# Reading a minibinder interface through its variants

The target was geranylgeranylglyceryl phosphate synthase from Zunongwangia profunda.

Target sequence: MPKILDAIIKASKINKKLLAVLIDPEKFATENYSYFIEKLPEAVTHIFVGGSTATTAQSEVCVDFIKTKTNLPVILFPGDKEQITEKADGILLLSLISGRNPEYLIEQHIKAVPKLLNAGLEIIPTGYLLLDGGNQSAVARVSKTKPIQQDEIELIRNTALAGAMLGKQLVYLEAGSGALIPVSEKVIAEVKRDLNIPLIVGGGIRNATQLKKAYKAGADLVVIGTAFENGEFK

Starting binder: SEVEREMAKLTPAQRKLVRQFELLARAKAEKSGGSDEAFIEAMMARADKIFKQFGKENGGISQEEFEAMRRAFRAVLRRIVRERNQ

Every structure and effect here was computed rather than measured, with effects based on how a structure prediction model rated the interface.

## 1. R46Y

R46Y, in the binder's third helix, was predicted to boost binding greatly. The arginine had formed salt bridges with target E60 and D64, but also sat near the target's positively charged K87. Tyrosine lay against D64 and hydrogen-bonded to it, while binder K49 took over the pairing with E60. A neutral aromatic ring with a polar tip may suit this patch of mixed charges better. This variant became the current lead.

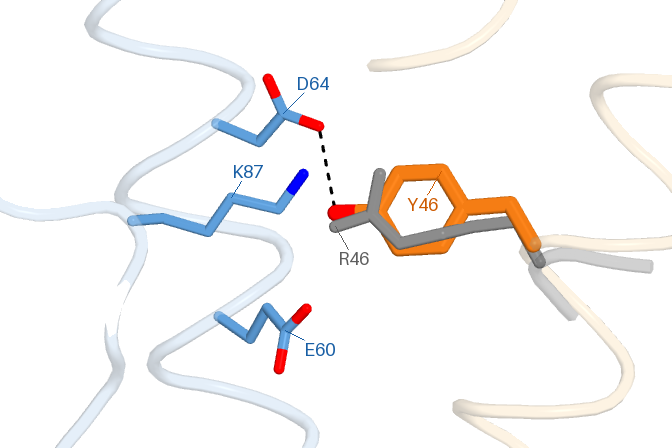
R46Y, with the old side chain in gray, the new one in orange, and target E60, D64 and K87 in blue. Only one of the repeated predictions is pictured each time, with dashes for its possible hydrogen bonds; the text follows the consensus of the predictions, so the two can differ.

## 2. K16H and I50P

K16H in helix 2 and I50P in helix 3 together left computed binding about level, and neither was kept. Histidine preserved the hydrogen bond to the backbone of target E26 but lost the salt bridge. Proline touched target A57, where isoleucine had touched E60 and V61. Proline usually strains a helix, and the contacts did not clearly explain its tolerance here.

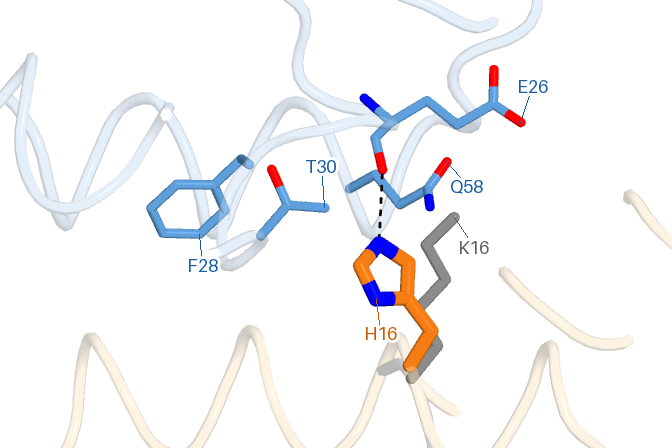
K16H beside target E26, F28, T30 and Q58.

## 3. E57Y

With E57Y in helix 3, computed binding fell sharply. Glutamate had hydrogen-bonded to target T55 and T56 and to the backbone of T56 and A57. Tyrosine gave up those bonds, leaning on T56 and bonding to target E82 instead. A carboxylate is well suited to the exposed backbone NH groups at the start of a helix, which is probably what the target offers here.

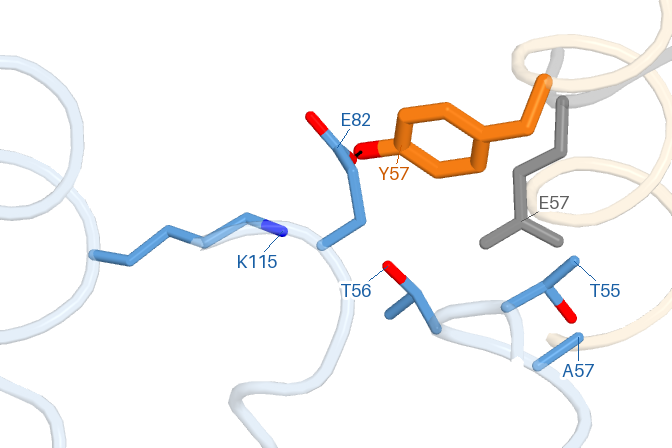
E57Y with target T55, T56, A57 and E82.

## 4. Y46R and Q53K

The helix 3 pair Y46R and Q53K came out behind the current lead in the prediction. Arginine recovered its salt bridges to target E60 and D64, along with its proximity to K87. Binder K53 paired with E60 too, giving up glutamine's contacts with target T56 and A57. Extra salt bridges did not make a better interface, in line with the first variant.

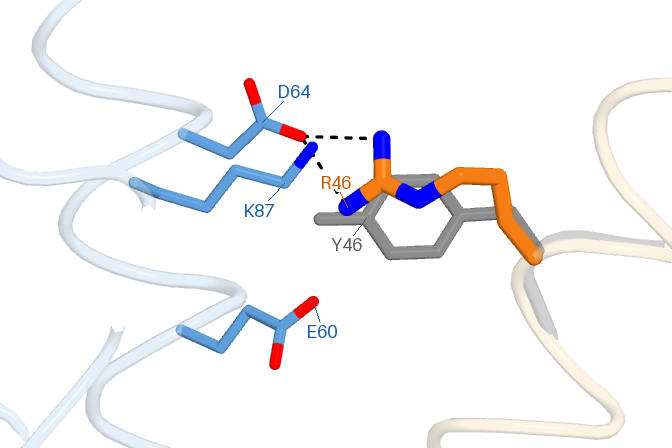
Y46R among target E60, D64 and K87.

## 5. G34L

G34L made no appreciable difference to predicted binding and was left behind. Neither residue at this binder loop position had lasting contact with the target, so the added hydrophobic side chain presumably had nothing to grip.

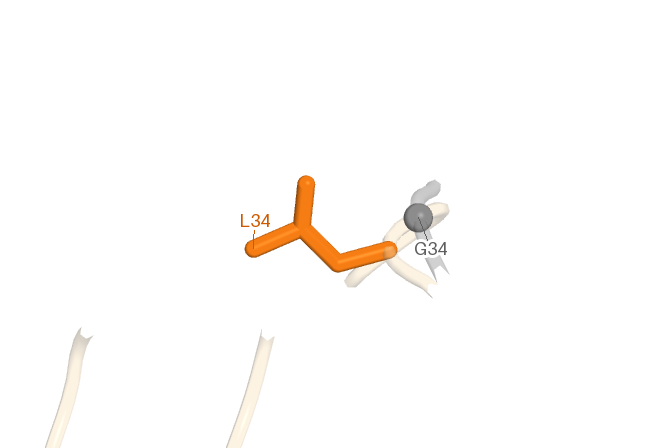
G34L, with no target residue near enough to draw.

## 6. Q20F, F21W and E57L

Combining Q20F and F21W in helix 2 with E57L made the design far less likely to bind, by the model. In the current lead, Q20 hydrogen-bonded to the backbone of target P25 and E26, F21 rested on target V61, and E57 held the target's T55 to A57 stretch. The variant could not be placed reliably, leaving its contacts unknown. Losing two hydrogen-bonding side chains was a plausible cause, as was the added bulk.

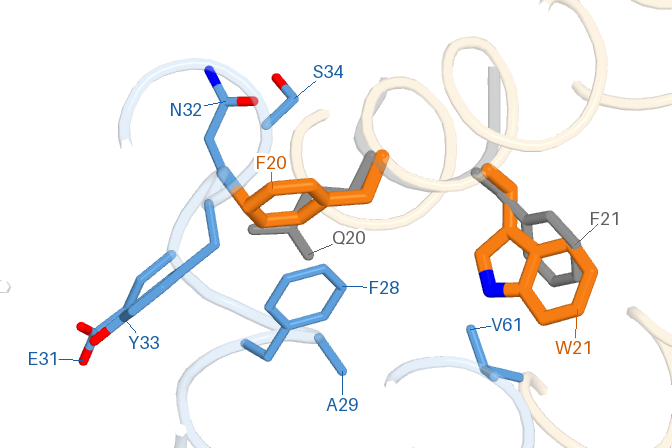
Q20F and F21W, with the old binder overlaid on the new pose, near target F28, A29, S34 and V61.

## 7. L24R

L24R, in helix 2, was predicted to diminish binding severely. Leucine had nestled against target V61, D64 and F65, whereas the model found no dependable arrangement for the arginine variant. Although D64 offered an opposite charge, this largely hydrophobic spot probably could not accommodate a long, charged side chain.

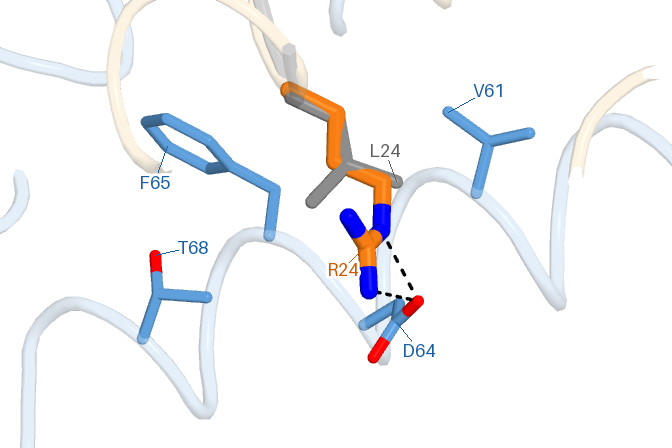
L24R with target V61, D64, F65 and T68.

## 8. D36P and N58V

D36P and N58V, at opposite ends of helix 3, finished about even with the current lead in the prediction and were not adopted. Neither position engaged the target consistently, before or after. Elsewhere, new hydrogen bonds to target Q58 and K87 may have offset lost contacts with target T56, A57 and E60.

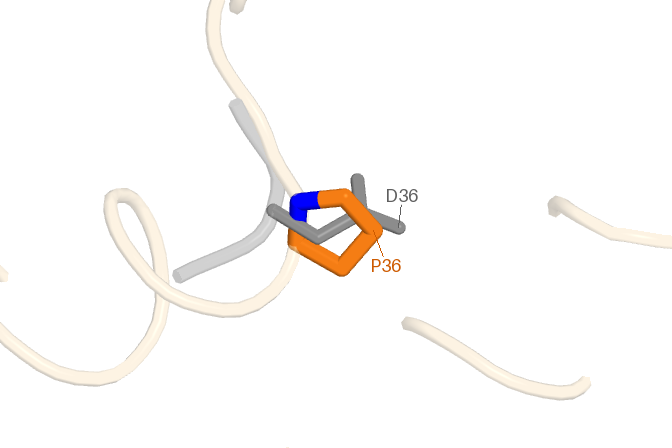
D36P, with no target residue within drawing range.

## 9. L23I

Computed binding held steady with L23I in helix 2, and leucine stayed. Isoleucine retained the contacts with target F28, A29 and F65, missing only S34. Either aliphatic shape seemed adequate for these two aromatic rings.

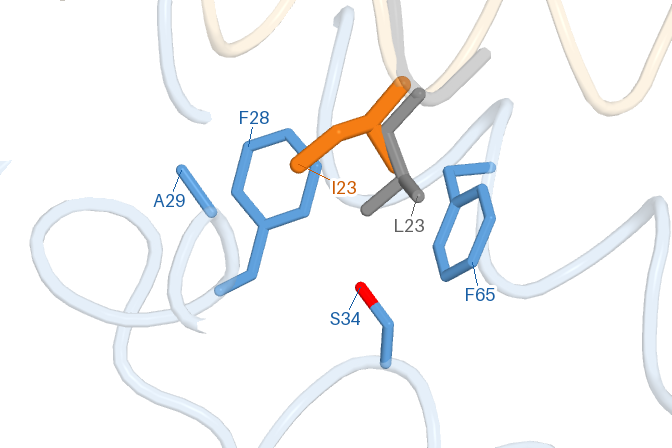
L23I beside target F28, A29, S34 and F65.

## 10. K16N and Y46H

K16N with Y46H lowered computed binding. Asparagine only grazed target E26, losing lysine's salt bridge and backbone hydrogen bond. Histidine still hydrogen-bonded to target D64 but lacked tyrosine's close packing against it. The larger ring may therefore contribute more than a hydrogen bond, although either mutation could have caused the drop.

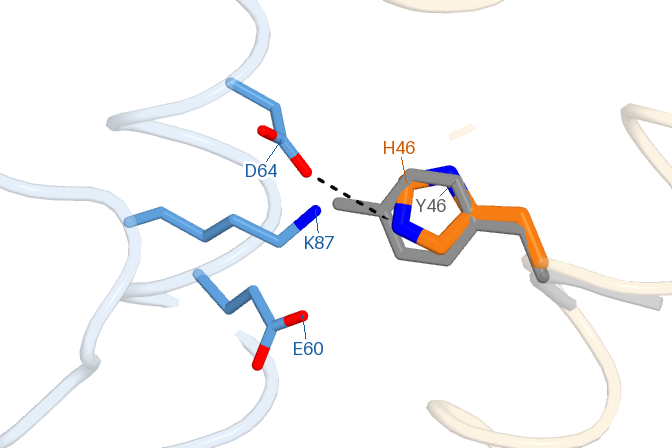
Y46H near target E60, D64 and K87.

## 11. R15A and K49R

R15A in helix 2 and K49R in helix 3 came out slightly ahead in the prediction, and both entered the current lead. Binder position 15 had no persistent target contact in either form. Arginine at 49 kept lysine's salt bridge to target E60 while approaching the like charge of target K87. These contacts did not account for the small gain.

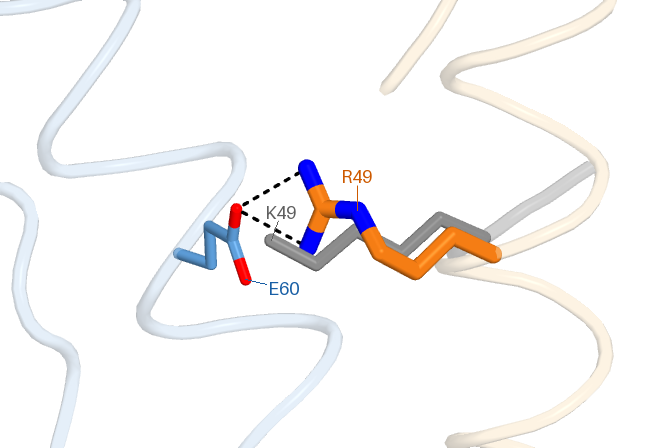
K49R next to target E60.

## 12. Q53E

Q53E left the design about as likely to bind, by the model, and was not retained. Glutamine had touched target T56 and A57, while glutamate touched only T56. The new charge found no salt-bridge partner, which may be why it added nothing.

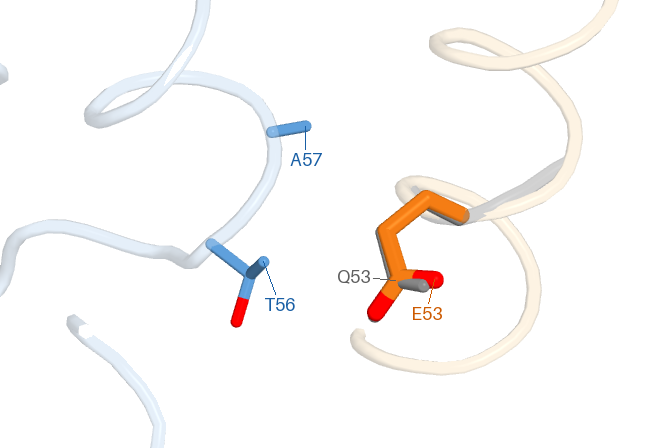
Q53E with target T56 and A57.

## 13. F21L, F54W and N58V

Together, F21L, F54W and N58V were predicted to boost binding, and all three joined the current lead. Leucine at 21 maintained the contact with target V61. In helix 3, F54 had only brushed target A57, whereas tryptophan settled against both T55 and A57. Binder position 58 still had no stable contact.

Elsewhere, binder Q20 gained a hydrogen bond to target Q58, while losses included the salt bridge from binder K28 to target D64. Tryptophan's broader ring was an appealing explanation for the gain, but no variant tested it alone.

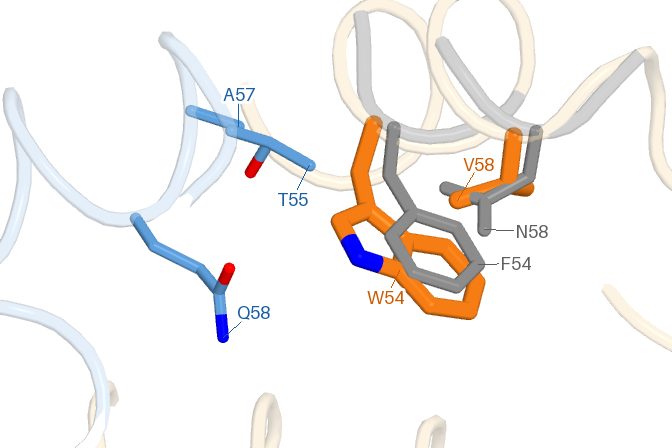
F54W and N58V near target T55, A57 and Q58.

## 14. Q20I, L24Y and E57T

Computed binding went down with Q20I, L24Y and E57T. Isoleucine fitted against target F28, Q58 and V61 but could not reproduce glutamine's hydrogen bonds to Q58 and the P25 backbone. Tyrosine kept leucine's neighbors and added target T68. The short threonine touched only target T55, losing the hydrogen bonds to T56 and A57. That loss echoed E57Y and probably contributed, though the three effects could not be separated.

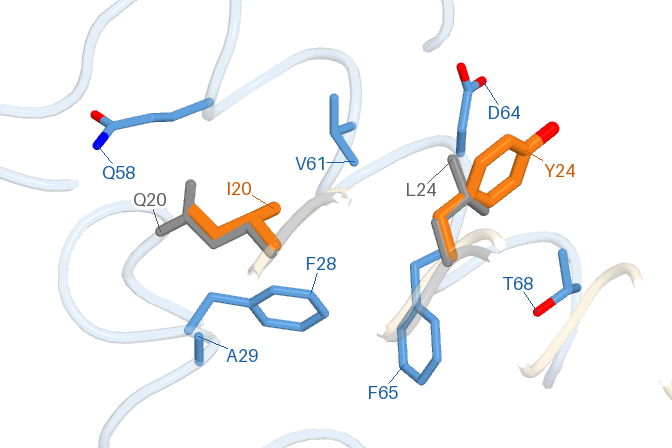
Q20I and L24Y with target F28, Q58, V61, D64, F65 and T68.

## 15. L23F, Y46R and F66H

The variant carrying L23F, Y46R and F66H was less likely to bind, according to the model. Phenylalanine at 23 lost touch with target F28. Arginine at 46 paired with target D64 but again sat near K87, and binder R49 lost its bridge to target E60. Position 66, in the binder's fourth helix, stayed off the interface. Removing Y46 was a likely contributor, given the earlier results there.

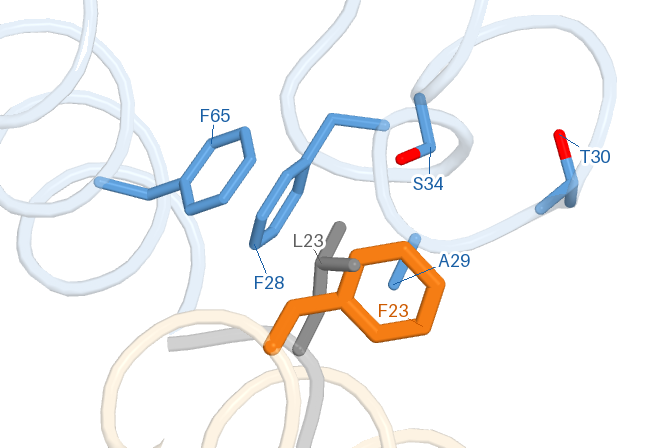
L23F among target F28, A29, S34 and F65.

## 16. A27L

A27L, in helix 2, was roughly neutral in the prediction, so alanine remained. Leucine kept the contacts with target F65 and T68 and extended to K69, but binder K31 lost its hydrogen bond to the T68 backbone. The two changes may have cancelled out.

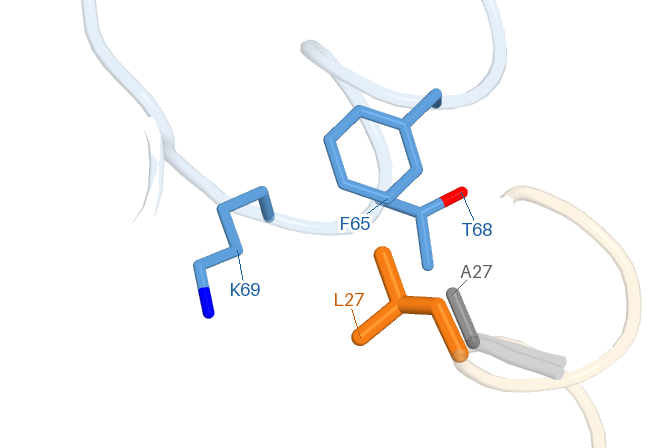
A27L beside target F65, T68 and K69.

## 17. R19V, Q20N and L24F

The helix 2 mutations R19V, Q20N and L24F left computed binding essentially unchanged and were not carried forward. Position 19 only skimmed target A29 in either form. Asparagine stayed against target F28 but lost glutamine's hydrogen bonds, suggesting they were not indispensable. Phenylalanine traded target V61 for T68 while keeping D64 and F65. New hydrogen bonds from binder K16 and E57 may have compensated for the losses.

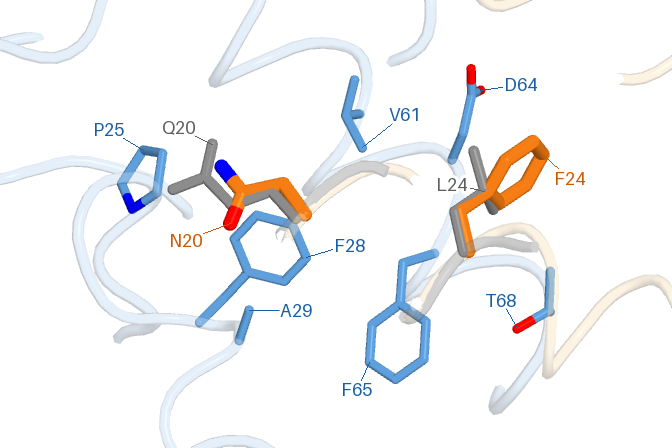
Q20N and L24F with target P25, F28, V61, D64, F65 and T68.

## 18. I50W

I50W came out far behind in the prediction. Isoleucine had sat against target E60 and V61, whereas tryptophan met A57 and E60. Binder Y46 also stopped packing against target D64, and binder R49 lost its salt bridge to E60. Since the smaller proline had been tolerated in a paired variant, the likely problem was bulk that disturbed neighboring contacts.

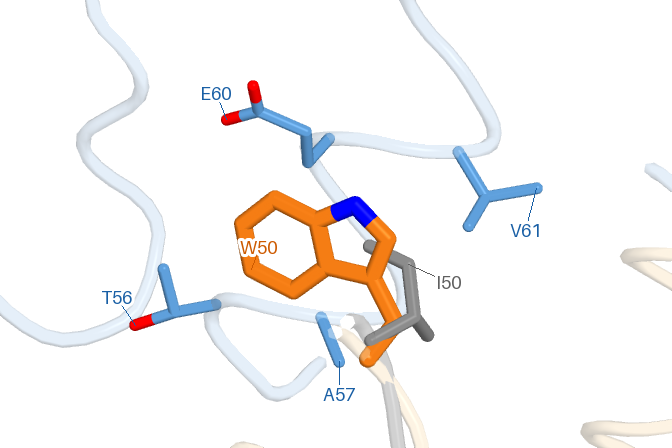
I50W near target T56, A57, E60 and V61.

## What this target wants from a binder

The best design was variant 13, which carried R15A, F21L, R46Y, K49R, F54W and N58V. It came out far ahead of the start in the prediction, with a confidently modelled interface.

Final binder: SEVEREMAKLTPAQAKLVRQLELLARAKAEKSGGSDEAFIEAMMAYADRIFKQWGKEVGGISQEEFEAMRRAFRAVLRRIVRERNQ

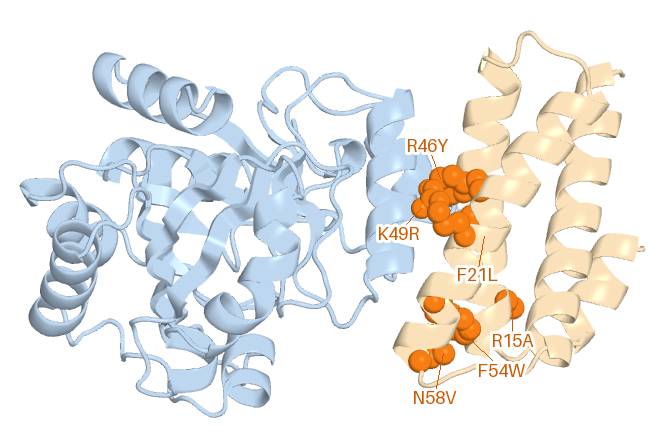
The final complex, with the target in pale blue, the binder in pale orange, and side chains that differ from the start as orange spheres.

On binder helix 2, the predictions favored a hydrophobic face, with L21, L23, L24 and A27 covering target F28, V61 and F65. Some nonpolar swaps were tolerated there. Around that face, binder K16 and E30 paired with target E26 and K69, respectively, and binder Q20 supplied hydrogen bonds. Variants with a hydrophobic residue at 20 fell behind, though always alongside other mutations.

On helix 3, the predictions most clearly favored tyrosine at 46 against target D64, a compact side chain at 50, and glutamate at 57 to hydrogen-bond with the backbone of target T56 and A57. Tryptophan at 54 and arginine at 49 had more tentative support, since each arrived with other changes.

The model argued against arginine at binder positions 24 and 46, a bulky ring at 50, and giving up the carboxylate at 57. Extra salt bridges alone were no guarantee of better predicted binding.